Engineer: The target is a Clostridium protein containing a Phage-Barnase-EndoU-ColicinE5/D-RelE like nuclease 3 domain, and the binder is an antibody Fv.

Target sequence, possibly a single domain: MLIKDYTEDQIKGLIKIIKDCVCDARYTISLDDNKIENLQFIEEYNINENKRIDILYNIEYTDFCYGLKNMKDGILKNDLYVFCPKRELYNIQGKKELIDIYLKFSIIRNECEEYKVIVSLHKRNKPITYIFRHGTQKLEKEG

Starting heavy chain (HC) and light chain (LC): VH: EVKLLESGPGLVAPSESLSITCTISGFSLTDNTVSWIRQPPGKGLEWLGVIWGEGTKDFNSLFKSRLSITRDNSKSQVFLEMDSLQTDDTAMYYCAKEEEDMGMDYWGQGTSVTVSS VL: EIVMTQSPKFMSTSIGDRVNITCKATQNVSDELTWYQQKPGQSPQALIFLASYRFTGVPARFTGSGSGTDFTLTINNVKSEDLADYFCLQILRNPDTFGSGTKLEIK

Structure prediction before any mutation:
Amino acid sequence: MLIKDYTEDQIKGLIKIIKDCVCDARYTISLDDNKIENLQFIEEYNINENKRIDILYNIEYTDFCYGLKNMKDGILKNDLYVFCPKRELYNIQGKKELIDIYLKFSIIRNECEEYKVIVSLHKRNKPITYIFRHGTQKLEKEG
Amino acid sequence: EVKLLESGPGLVAPSESLSITCTISGFSLTDNTVSWIRQPPGKGLEWLGVIWGEGTKDFNSLFKSRLSITRDNSKSQVFLEMDSLQTDDTAMYYCAKEEEDMGMDYWGQGTSVTVSS
Amino acid sequence: EIVMTQSPKFMSTSIGDRVNITCKATQNVSDELTWYQQKPGQSPQALIFLASYRFTGVPARFTGSGSGTDFTLTINNVKSEDLADYFCLQILRNPDTFGSGTKLEIK
């Protein structure tokens, strides 16, 4: 179930948690056996650890798309959060491309009450909806 | 409440063109995605193409040379046109509302199209 | 295009049984896999999205699992109203492609 009724402040708070986790190396990239799109994205744009940190640390609330309610057998689990920032990346031929990066975050708490972030990322090939009006926000603030 | 309703010609002669209208209510075409799907008798579903809220489109490459998708936002209508019909284009034709990461969650009832001489 | 192959093509089962329907992709589709039910004479109805999330109103006896290329729809405690065709759909890449289909009949 898609969740879109977040406030700007809620998403800014979420971003702070994510960025703190990234800064403290309390995050993991999901590279399950069958996540070929993630692997292809990493290889195609040479996404090393520094580039991954740069991508994650520079997300903004205007990159937020929606949440996903995470339910299994009727048991509510942590929600998933989807962002889709645009980044300029260089492909393996050295050409610069503007890429929509699909980011899906899962946030969990460990036994020490510390947050930990699990990240899935790959190239987005289809249009996506931004609930804080990513393109329109630029025009409103410039006026 | 979200609704979609297909309206088409029913019977079409071979080599002629097909035009189907999808009339929607309960959502805005400029904020939402509409896809077209068909189902030949006794067979599976075939995705034909899509128009996104911002107006961009994509088509199944098997049909791309014969397909056109357009819309009239003020009338809440999406149009499918297919040229050069043959008998194997006989199918139930559906329009559906597509959600990101979810696929088609609201479908029309379909309109039957028979291609026969 | 990504080909989605379902098995079995046809299944006959009894009320109360557990049924597994599989869907295999020719390329990795991550978790972007949706399951549909189509009862006789009706339009398809969505069951599961992102491989394992139920659509609103779908009974908990329908569960989805898998990622990548191998996916399973499980129907626990089959009921008479579950008589239908079942289809998977990958939405990672256009063209979106449906599975070959599984016809479920009740003995």
């Amino acid at each position: 179930m898609l969740i879109k009724d977040y406030t700007e402040d809620q998403i800014k708070g979420l971003i702070k948690i994510i960025k703190d986790c990234v800064c403290d190396a309390r995050y993991t990239i999901s590279l399950d056996d069958n996540k070929i799109e993630n692997l292809q994205f990493i290889e195609e744009y040479n996404i090393n650890e520094n580039k991954r940190i740069d991508i994650l640390y520079n997300i903004e609330y205007t990159d937020f798309c929606y949440g996903l309610k995470n339910m299994k057998d009727g048991i509510l689990k942590n929600d998933l959060y989807v962002f889709c920032p645009k980044r300029e990346l260089y492909n393996i031929q050295g050409k610069k491309e503007l890429i929509d990066i699909y980011l899906k975050f899962s946030i969990i708490r460990n036994e020490c009450e510390e947050y930990k972030v699990i990240v899935s990322l790959h190239k987005r090939n289809k249009p996506i909806t931004y609930i804080f009006r990513h393109g329109t926000q630029k025009l409103e603030k410039e006026g | 409440e979200v609704k979609l309703l297909e309206s088409g010609p029913g019977l079409v002669a071979p080599s002629e063109s097909l035009s189907i209208t999808c009339t929607i209510s309960g959502f805005s075409l400029t904020d939402n995605t509409v896809s077209w799907i068909r189902q030949p008798p006794g067979k599976g579903l075939e995705w034909l193409g899509v128009i996104w809220g911002e107006g961009t489109k994509d088509f199944n490459s098997l049909f791309k040379s014969r397909l056109s998708i357009t819309r009239d936002n003020s009338k809440s209508q999406v149009f499918l046109e297919m040229d050069s019909l043959q008998t194997d284009d006989t199918a139930m034709y559906y329009c559906a509302k597509e959600e990101e990461d979810m696929g088609m969650d609201y479908w029309g009832q379909g309109t039957s199209v028979t291609v026969s001489s | 295009e990504i080909v989605m192959t379902q098995s079995p093509k046809f299944m006959s089962t009894s009320i109360g049984d557990r049924v597994n329907i599989t869907c295999k992709a020719t390329q990795n589709v991550s978790d972007e896999l949706t399951w549909y039910q189509q009862k006789p004479g009706q339009s398809p109805q969505a069951l599961i999205f992102l491989a394992s999330y139920r659509f609103t109103g779908v009974p908990a006896r329908f569960t989805g699992s898998g990622s990548g290329t191998d996916f399973t729809l499980t129907i626990n405690n089959v009921k008479s109203e579950d008589l239908a065709d079942y289809f998977c759909l990958q939405i990672l890449r256009n063209p979106d492609t449906f599975g070959s289909g599984t016809k479920l009949e009740i003995k």

Where do they meet?

Analyst: All structures and outcomes here are computed, not measured, and numbering runs sequentially along each chain. HC W52, E100 and D101 meet the target loop spanning R124 to T129, while LC CDR-L3 reaches target K126. LC L50 and Y53 lie against the target strand around L68, and CDR-L1 sits near target I36 and K104.

Engineer: The first round is HC T56->S/HC M102->A/LC I91->L. How would you characterise the outcome?

Analyst: Predicted binding is essentially unchanged, so the starting design stays. HC A102 loses methionine's packing on target L2, and HC S56 only grazes target P127. LC L91 keeps the hydrogen bond to target K126, which uses the binder's backbone. A new salt bridge from HC E100 to target K4 and packing of LC F49 on target L68 may offset the loss.

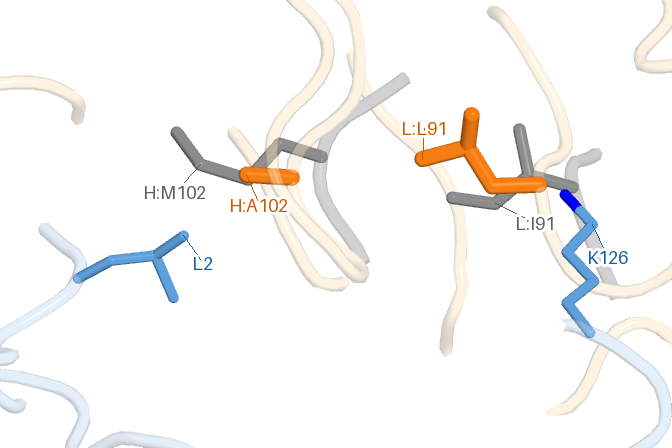
LC I91->L and HC M102->A near target L2 and K126, with old side chains gray, new ones orange and target residues blue. Dashes in these pictures mark polar contacts in a single prediction; the discussion ignores those that don't recur across predictions.

Engineer: Does HC E100->P/HC D101->W sacrifice binding strength?

Analyst: Yes, predicted strength falls sharply, and no reliable pose emerges. HC E100 packs on target I128 and hydrogen-bonds to T129, while HC D101 bonds to target Y66 and Y102 and pairs with R124. Proline and tryptophan cannot reproduce that acidic network, which probably explains the drop. Neither is kept.

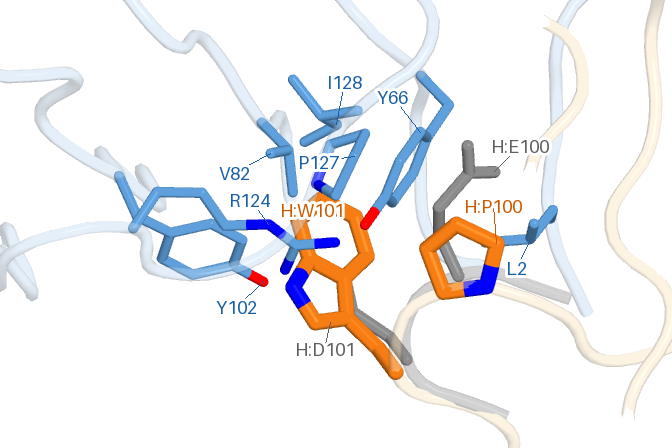
HC E100->P/HC D101->W laid onto the earlier pose, near target Y66, Y102, R124 and I128.

Engineer: Does HC T56->Y/LC N28->G/LC T56->L reduce the hold on the target?

Analyst: No, the modelled hold is about the same, and we keep the starting design. The pose shifts, and HC Y56 gains packing on target K138. LC G28 only skims target I36, where asparagine packs, and LC L56 loses a faint contact with target M1. Gains and losses may cancel.

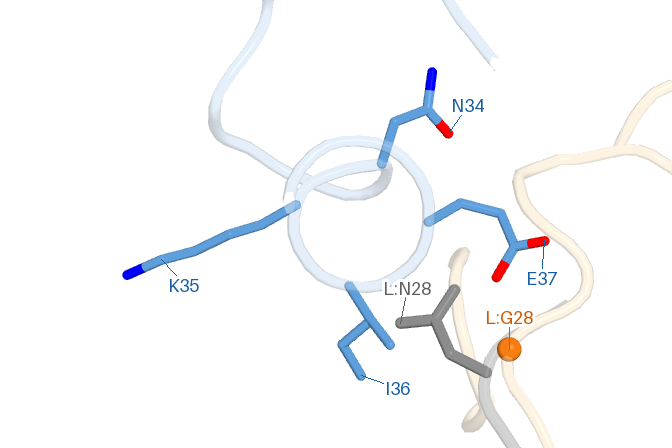
LC N28->G beside target N34, K35, I36 and E37.

Engineer: What is your best estimate for HC E99->D/LC N94->P?

Analyst: It weakens binding greatly, by this estimate, and is dropped. The complex cannot be placed with confidence. HC E99 only brushes target L2 and K4, but LC N94 hydrogen-bonds to target K126. Proline removes that amide side chain and may distort CDR-L3, though the shorter HC aspartate could also contribute.

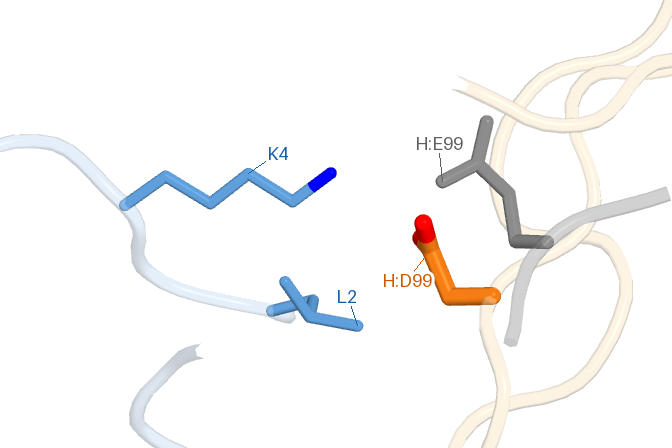
HC E99->D near target L2 and K4.

Engineer: Could HC M102->Y/LC F49->L weaken the interaction?

Analyst: Yes, it is predicted to weaken it, leaving the pose uncertain, so it goes no further. HC M102 packs on target L2, and framework residue LC F49 lightly touches target M1 and L68. Alanine is tolerated at HC 102 in the first round, so tyrosine's bulk or the loss of the LC ring is a likelier cause than missing methionine.

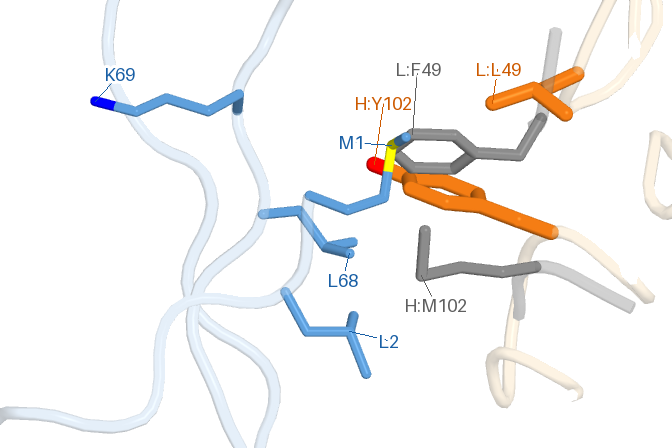
HC M102->Y/LC F49->L near target M1, L2, L68 and K69.

Engineer: Characterise the outcome of LC D31->I/LC L50->F/LC T56->I.

Analyst: Predicted binding is badly impaired, with no dependable pose, and the set is discarded. Isoleucine cannot maintain the salt bridge from LC D31 to target K104, and phenylalanine may fit poorly where LC L50 packs on target L68. LC T56, which hardly touches target M1, seems less likely to matter.

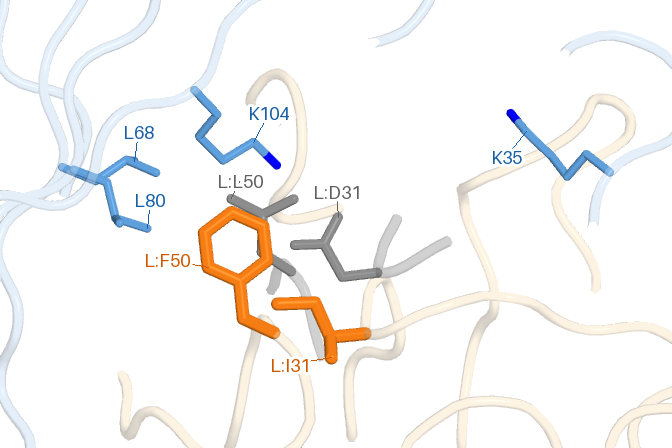
LC D31->I and LC L50->F near target K35, L68, L80 and K104.

Engineer: Is strength sacrificed with LC F49->K/LC L50->Y?

Analyst: Yes, a great deal in the prediction, and the starting design remains. No trustworthy arrangement appears. Both original residues face the hydrophobic target L68, so a charge beside a larger ring plausibly spoils that fit.

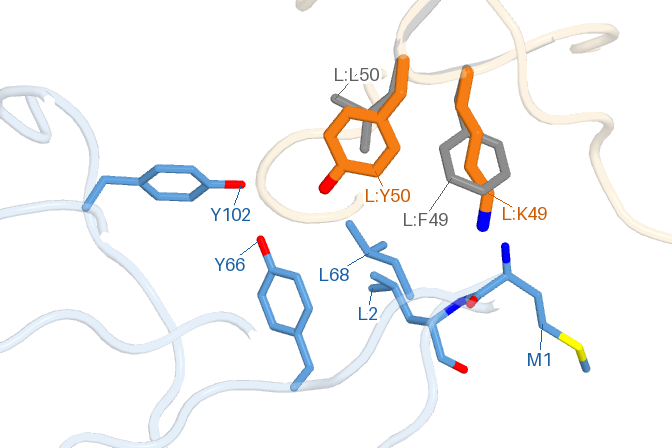
LC F49->K/LC L50->Y overlaid on the earlier pose, near target M1, L2, Y66 and L68.

Engineer: Does HC G53->R/LC L92->F loosen the hold?

Analyst: No, the predicted hold becomes firmer, making this the best design so far. HC G53 has no steady contact, whereas arginine reaches target T129 with a hydrogen bond. LC L92 only grazes the target, whereas phenylalanine packs on target N125. Either longer reach could help.

The pose also shifts. HC M102 gains target M1, but packing on target I128, L68 and K69 is lost, and LC D31 comes close to the like-charged target E37.

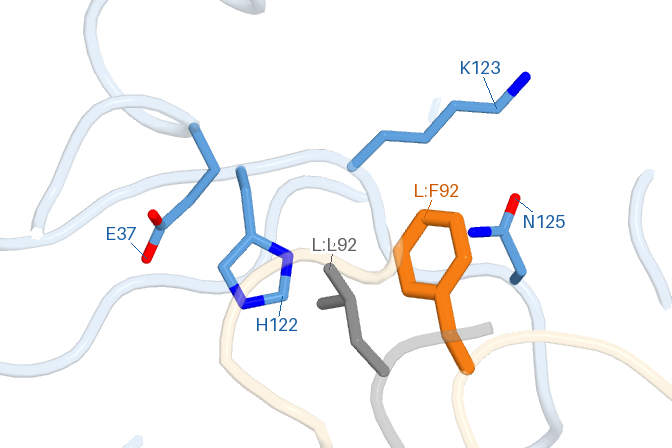
LC L92->F among target E37, H122, K123 and N125.

Engineer: On that new design, how do you estimate HC E100->Y/LC L50->Q/LC T56->I affects binding?

Analyst: It weakens it severely, by this estimate, and is not adopted. The pose is unresolved. Tyrosine replaces the HC carboxylate that bonds to target T129, a plausible cost. LC L50 and T56 make only light contacts at this stage, although glutamine would put a polar group near target L68.

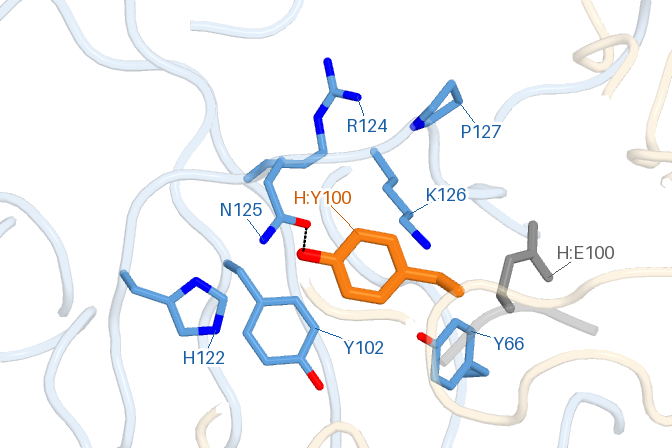
HC E100->Y near target Y66, Y102, R124 and P127.

Engineer: Could HC E54->K/LC E32->L/LC I91->L weaken the interaction?

Analyst: Unlikely; it is predicted to strengthen it, and becomes the best design so far. The mutated residues' contacts explain little. HC K54 loses a slight touch on target L139, LC L32 still just grazes target H122, and LC L91 retains the backbone bond to target K126.

The benefit may come from the shifted pose. HC E100 packs on target I128 and T129 instead of Y66, and LC F49 packs on target M1. Meanwhile, HC E99 loses its packing on target L2, and HC D101 its bond to target Y102.

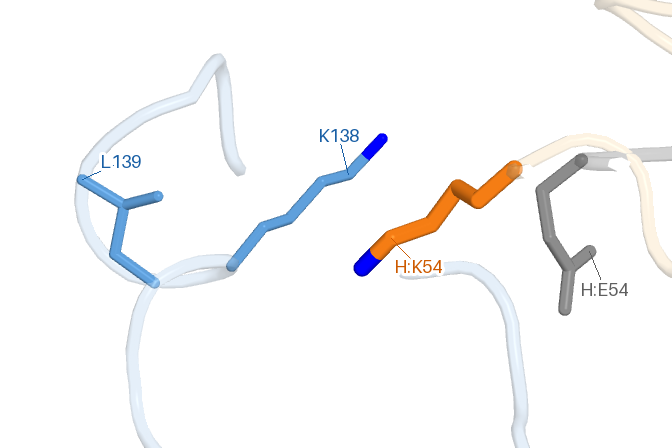
HC E54->K near target K138 and L139.

Engineer: Building on that, how does LC L50->Y/LC Y53->R fare?

Analyst: Modelled binding is heavily impaired, without a credible pose, so both are set aside. LC L50 and Y53 now each pack on target L68. Enlarging one and charging the other probably disrupts this hydrophobic contact.

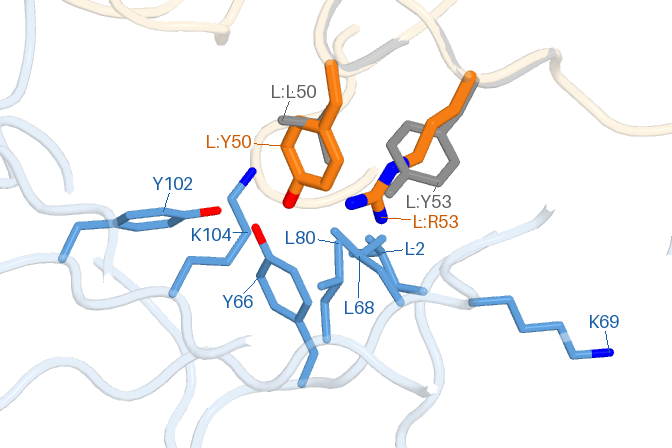
LC L50->Y/LC Y53->R laid onto the earlier pose, around target L68, K69 and L80.

Engineer: Does LC S30->R/LC Y53->N cost binding strength?

Analyst: Yes, the predicted cost is large, no pose is convincing, and neither is retained. LC S30 fits against target E37 and H122, hydrogen-bonding to the histidine. Arginine could in principle pair with target E37, but may be too big here. Asparagine also removes the LC ring that covers target L68.

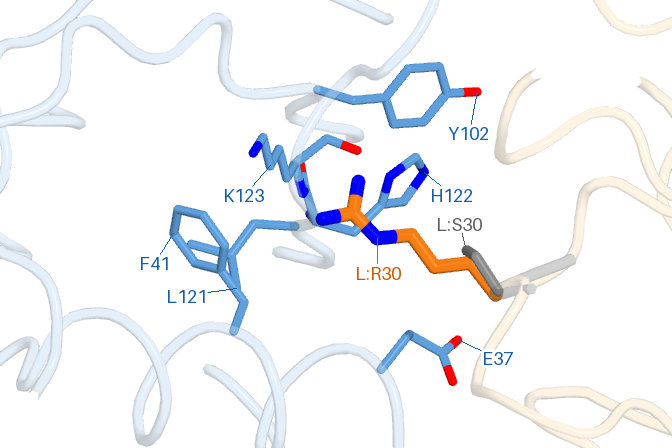
LC S30->R overlaid on the earlier pose, near target E37, F41 and H122.

Engineer: Is the hold reduced by HC E100->H/LC L32->M?

Analyst: Yes, the computed hold is much reduced, and the pair is rejected. The binder has no well-defined placement. LC L32 scarcely meets target H122, so suspicion falls on HC 100, where histidine may not match glutamate's bonds to the backbone and side chain of target T129.

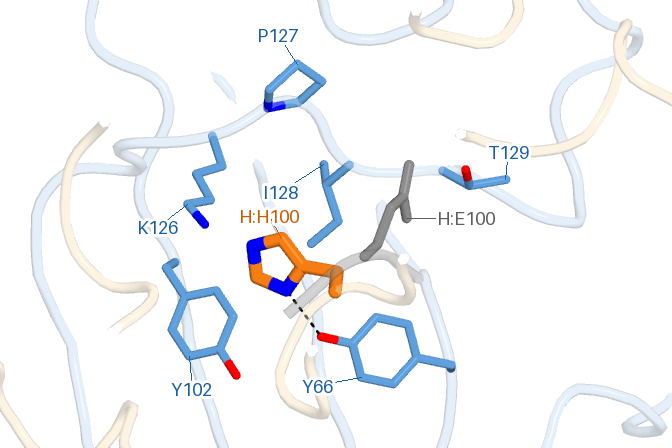
HC E100->H near target P127, I128 and T129.

Engineer: What is your estimate for LC N28->G/LC R54->Q?

Analyst: It strengthens binding, by this estimate, giving the best design so far. Glycine gives up asparagine's packing on target E37 and its bond to target Q40, while LC 54 has no steady contact either way. Nearby, LC S30 gains a backbone bond to target E37, LC F92 packs on that glutamate, and LC S67 bonds to the backbone of target N34.

Glycine may let CDR-L1 settle closer. However, it also appears in the neutral third round, so any benefit may depend on its surroundings, and LC Q54 could contribute.

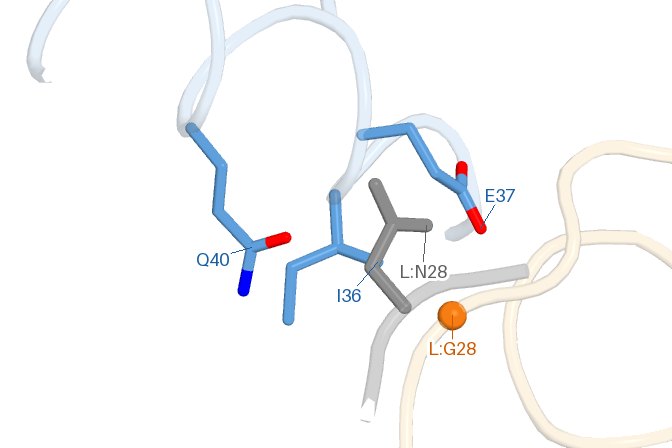
LC N28->G beside target I36, E37 and Q40.

Engineer: From there, could LC L32->Q/LC T56->Y weaken the interaction?

Analyst: Yes, it likely weakens it greatly in the model, so we leave it out. LC Q32 gains only a faint touch on target Y102, and LC Y56 loses one on target M1. As the pose moves, HC E100 and D101 gain contacts with target Y66 and Y102. But LC S30 loses its bond to target H122, and LC F49 and Y53 lose packing on target M1 and K69. Those LC losses may outweigh the gains.

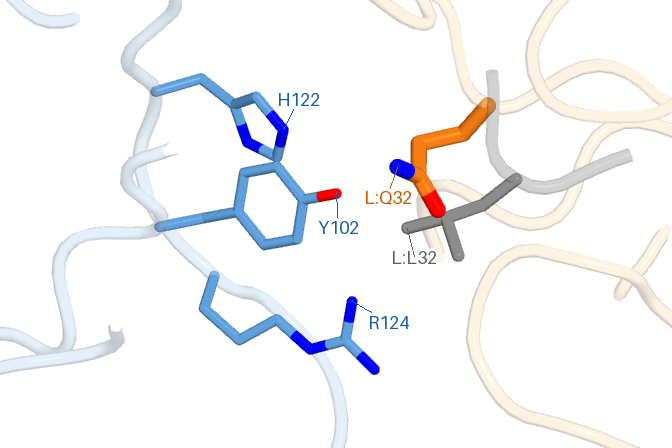
LC L32->Q near target Y102, H122 and R124.

Engineer: Characterise HC E98->W/HC M102->K/LC F49->A.

Analyst: Predicted binding is severely impaired, the pose is in doubt, and none is carried forward. Tryptophan removes the salt bridge from HC E98 to target K126. Lysine brings charge to where HC M102 packs on target M1 and L2, and alanine removes the LC ring against target M1. Any of these could hurt.

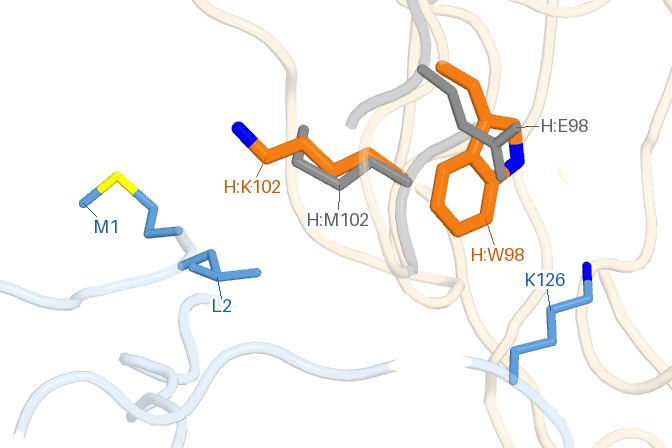
HC E98->W and HC M102->K near target M1, L2 and K126.

Engineer: Does HC E100->Y/LC Y53->E sacrifice strength?

Analyst: Yes, predicted strength drops steeply, and this pair is not kept. HC Y100 packs on target Y102, R124, K126 and I128, but loses the bonds to T129. LC E53 merely brushes target N70 and M71, whereas tyrosine packs on target L68 and K69 and bonds to the latter's backbone. In the shifted pose, HC D101 loses its salt bridge to target R124, and LC S30 loses target H122. Added packing apparently cannot replace these contacts.

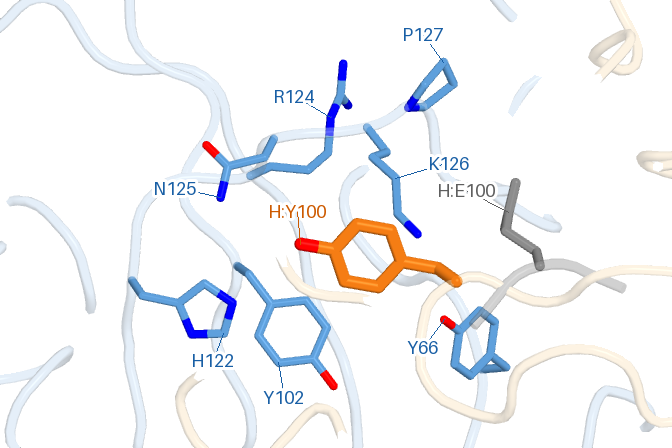
HC E100->Y near target Y102, R124, K126 and P127.

Engineer: Which design is best overall?

Analyst: The one from round fourteen, carrying HC G53->R/HC E54->K/LC N28->G/LC E32->L/LC R54->Q/LC I91->L/LC L92->F. It is predicted to bind far better than the start, with a confidently modelled interface.

Its sequence is: VH: EVKLLESGPGLVAPSESLSITCTISGFSLTDNTVSWIRQPPGKGLEWLGVIWRKGTKDFNSLFKSRLSITRDNSKSQVFLEMDSLQTDDTAMYYCAKEEEDMGMDYWGQGTSVTVSS VL: EIVMTQSPKFMSTSIGDRVNITCKATQGVSDLLTWYQQKPGQSPQALIFLASYQFTGVPARFTGSGSGTDFTLTINNVKSEDLADYFCLQLFRNPDTFGSGTKLEIK

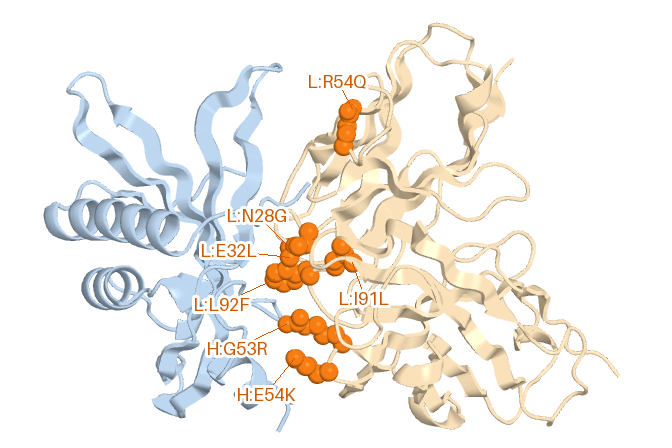
The whole final complex, with the target pale blue, the binder pale orange and side chains that differ from the start as orange spheres.

Engineer: What does this target want from a binder?

Analyst: The predictions favor acidic side chains at HC E98 and LC D96 for target K126, HC D101 for target R124, and LC D31 for target K104. They also favor glutamate at HC 100, bonding to target T129.

Hydrophobic packing supports these polar contacts: HC W52 on target P127, LC L50 and Y53 on target L68, and HC M102 and LC F49 at the target's N-terminus. Around target E37 and H122, the favored arrangement has small residues at LC 28 and 30, with phenylalanine at LC 92.

The predictions argue against rings at HC 100 or LC 50, charge in the hydrophobic patches, bulk at LC 30, glutamine at LC 32 and proline in either CDR3. Every mutation comes with others, so these preferences are inferred from combinations.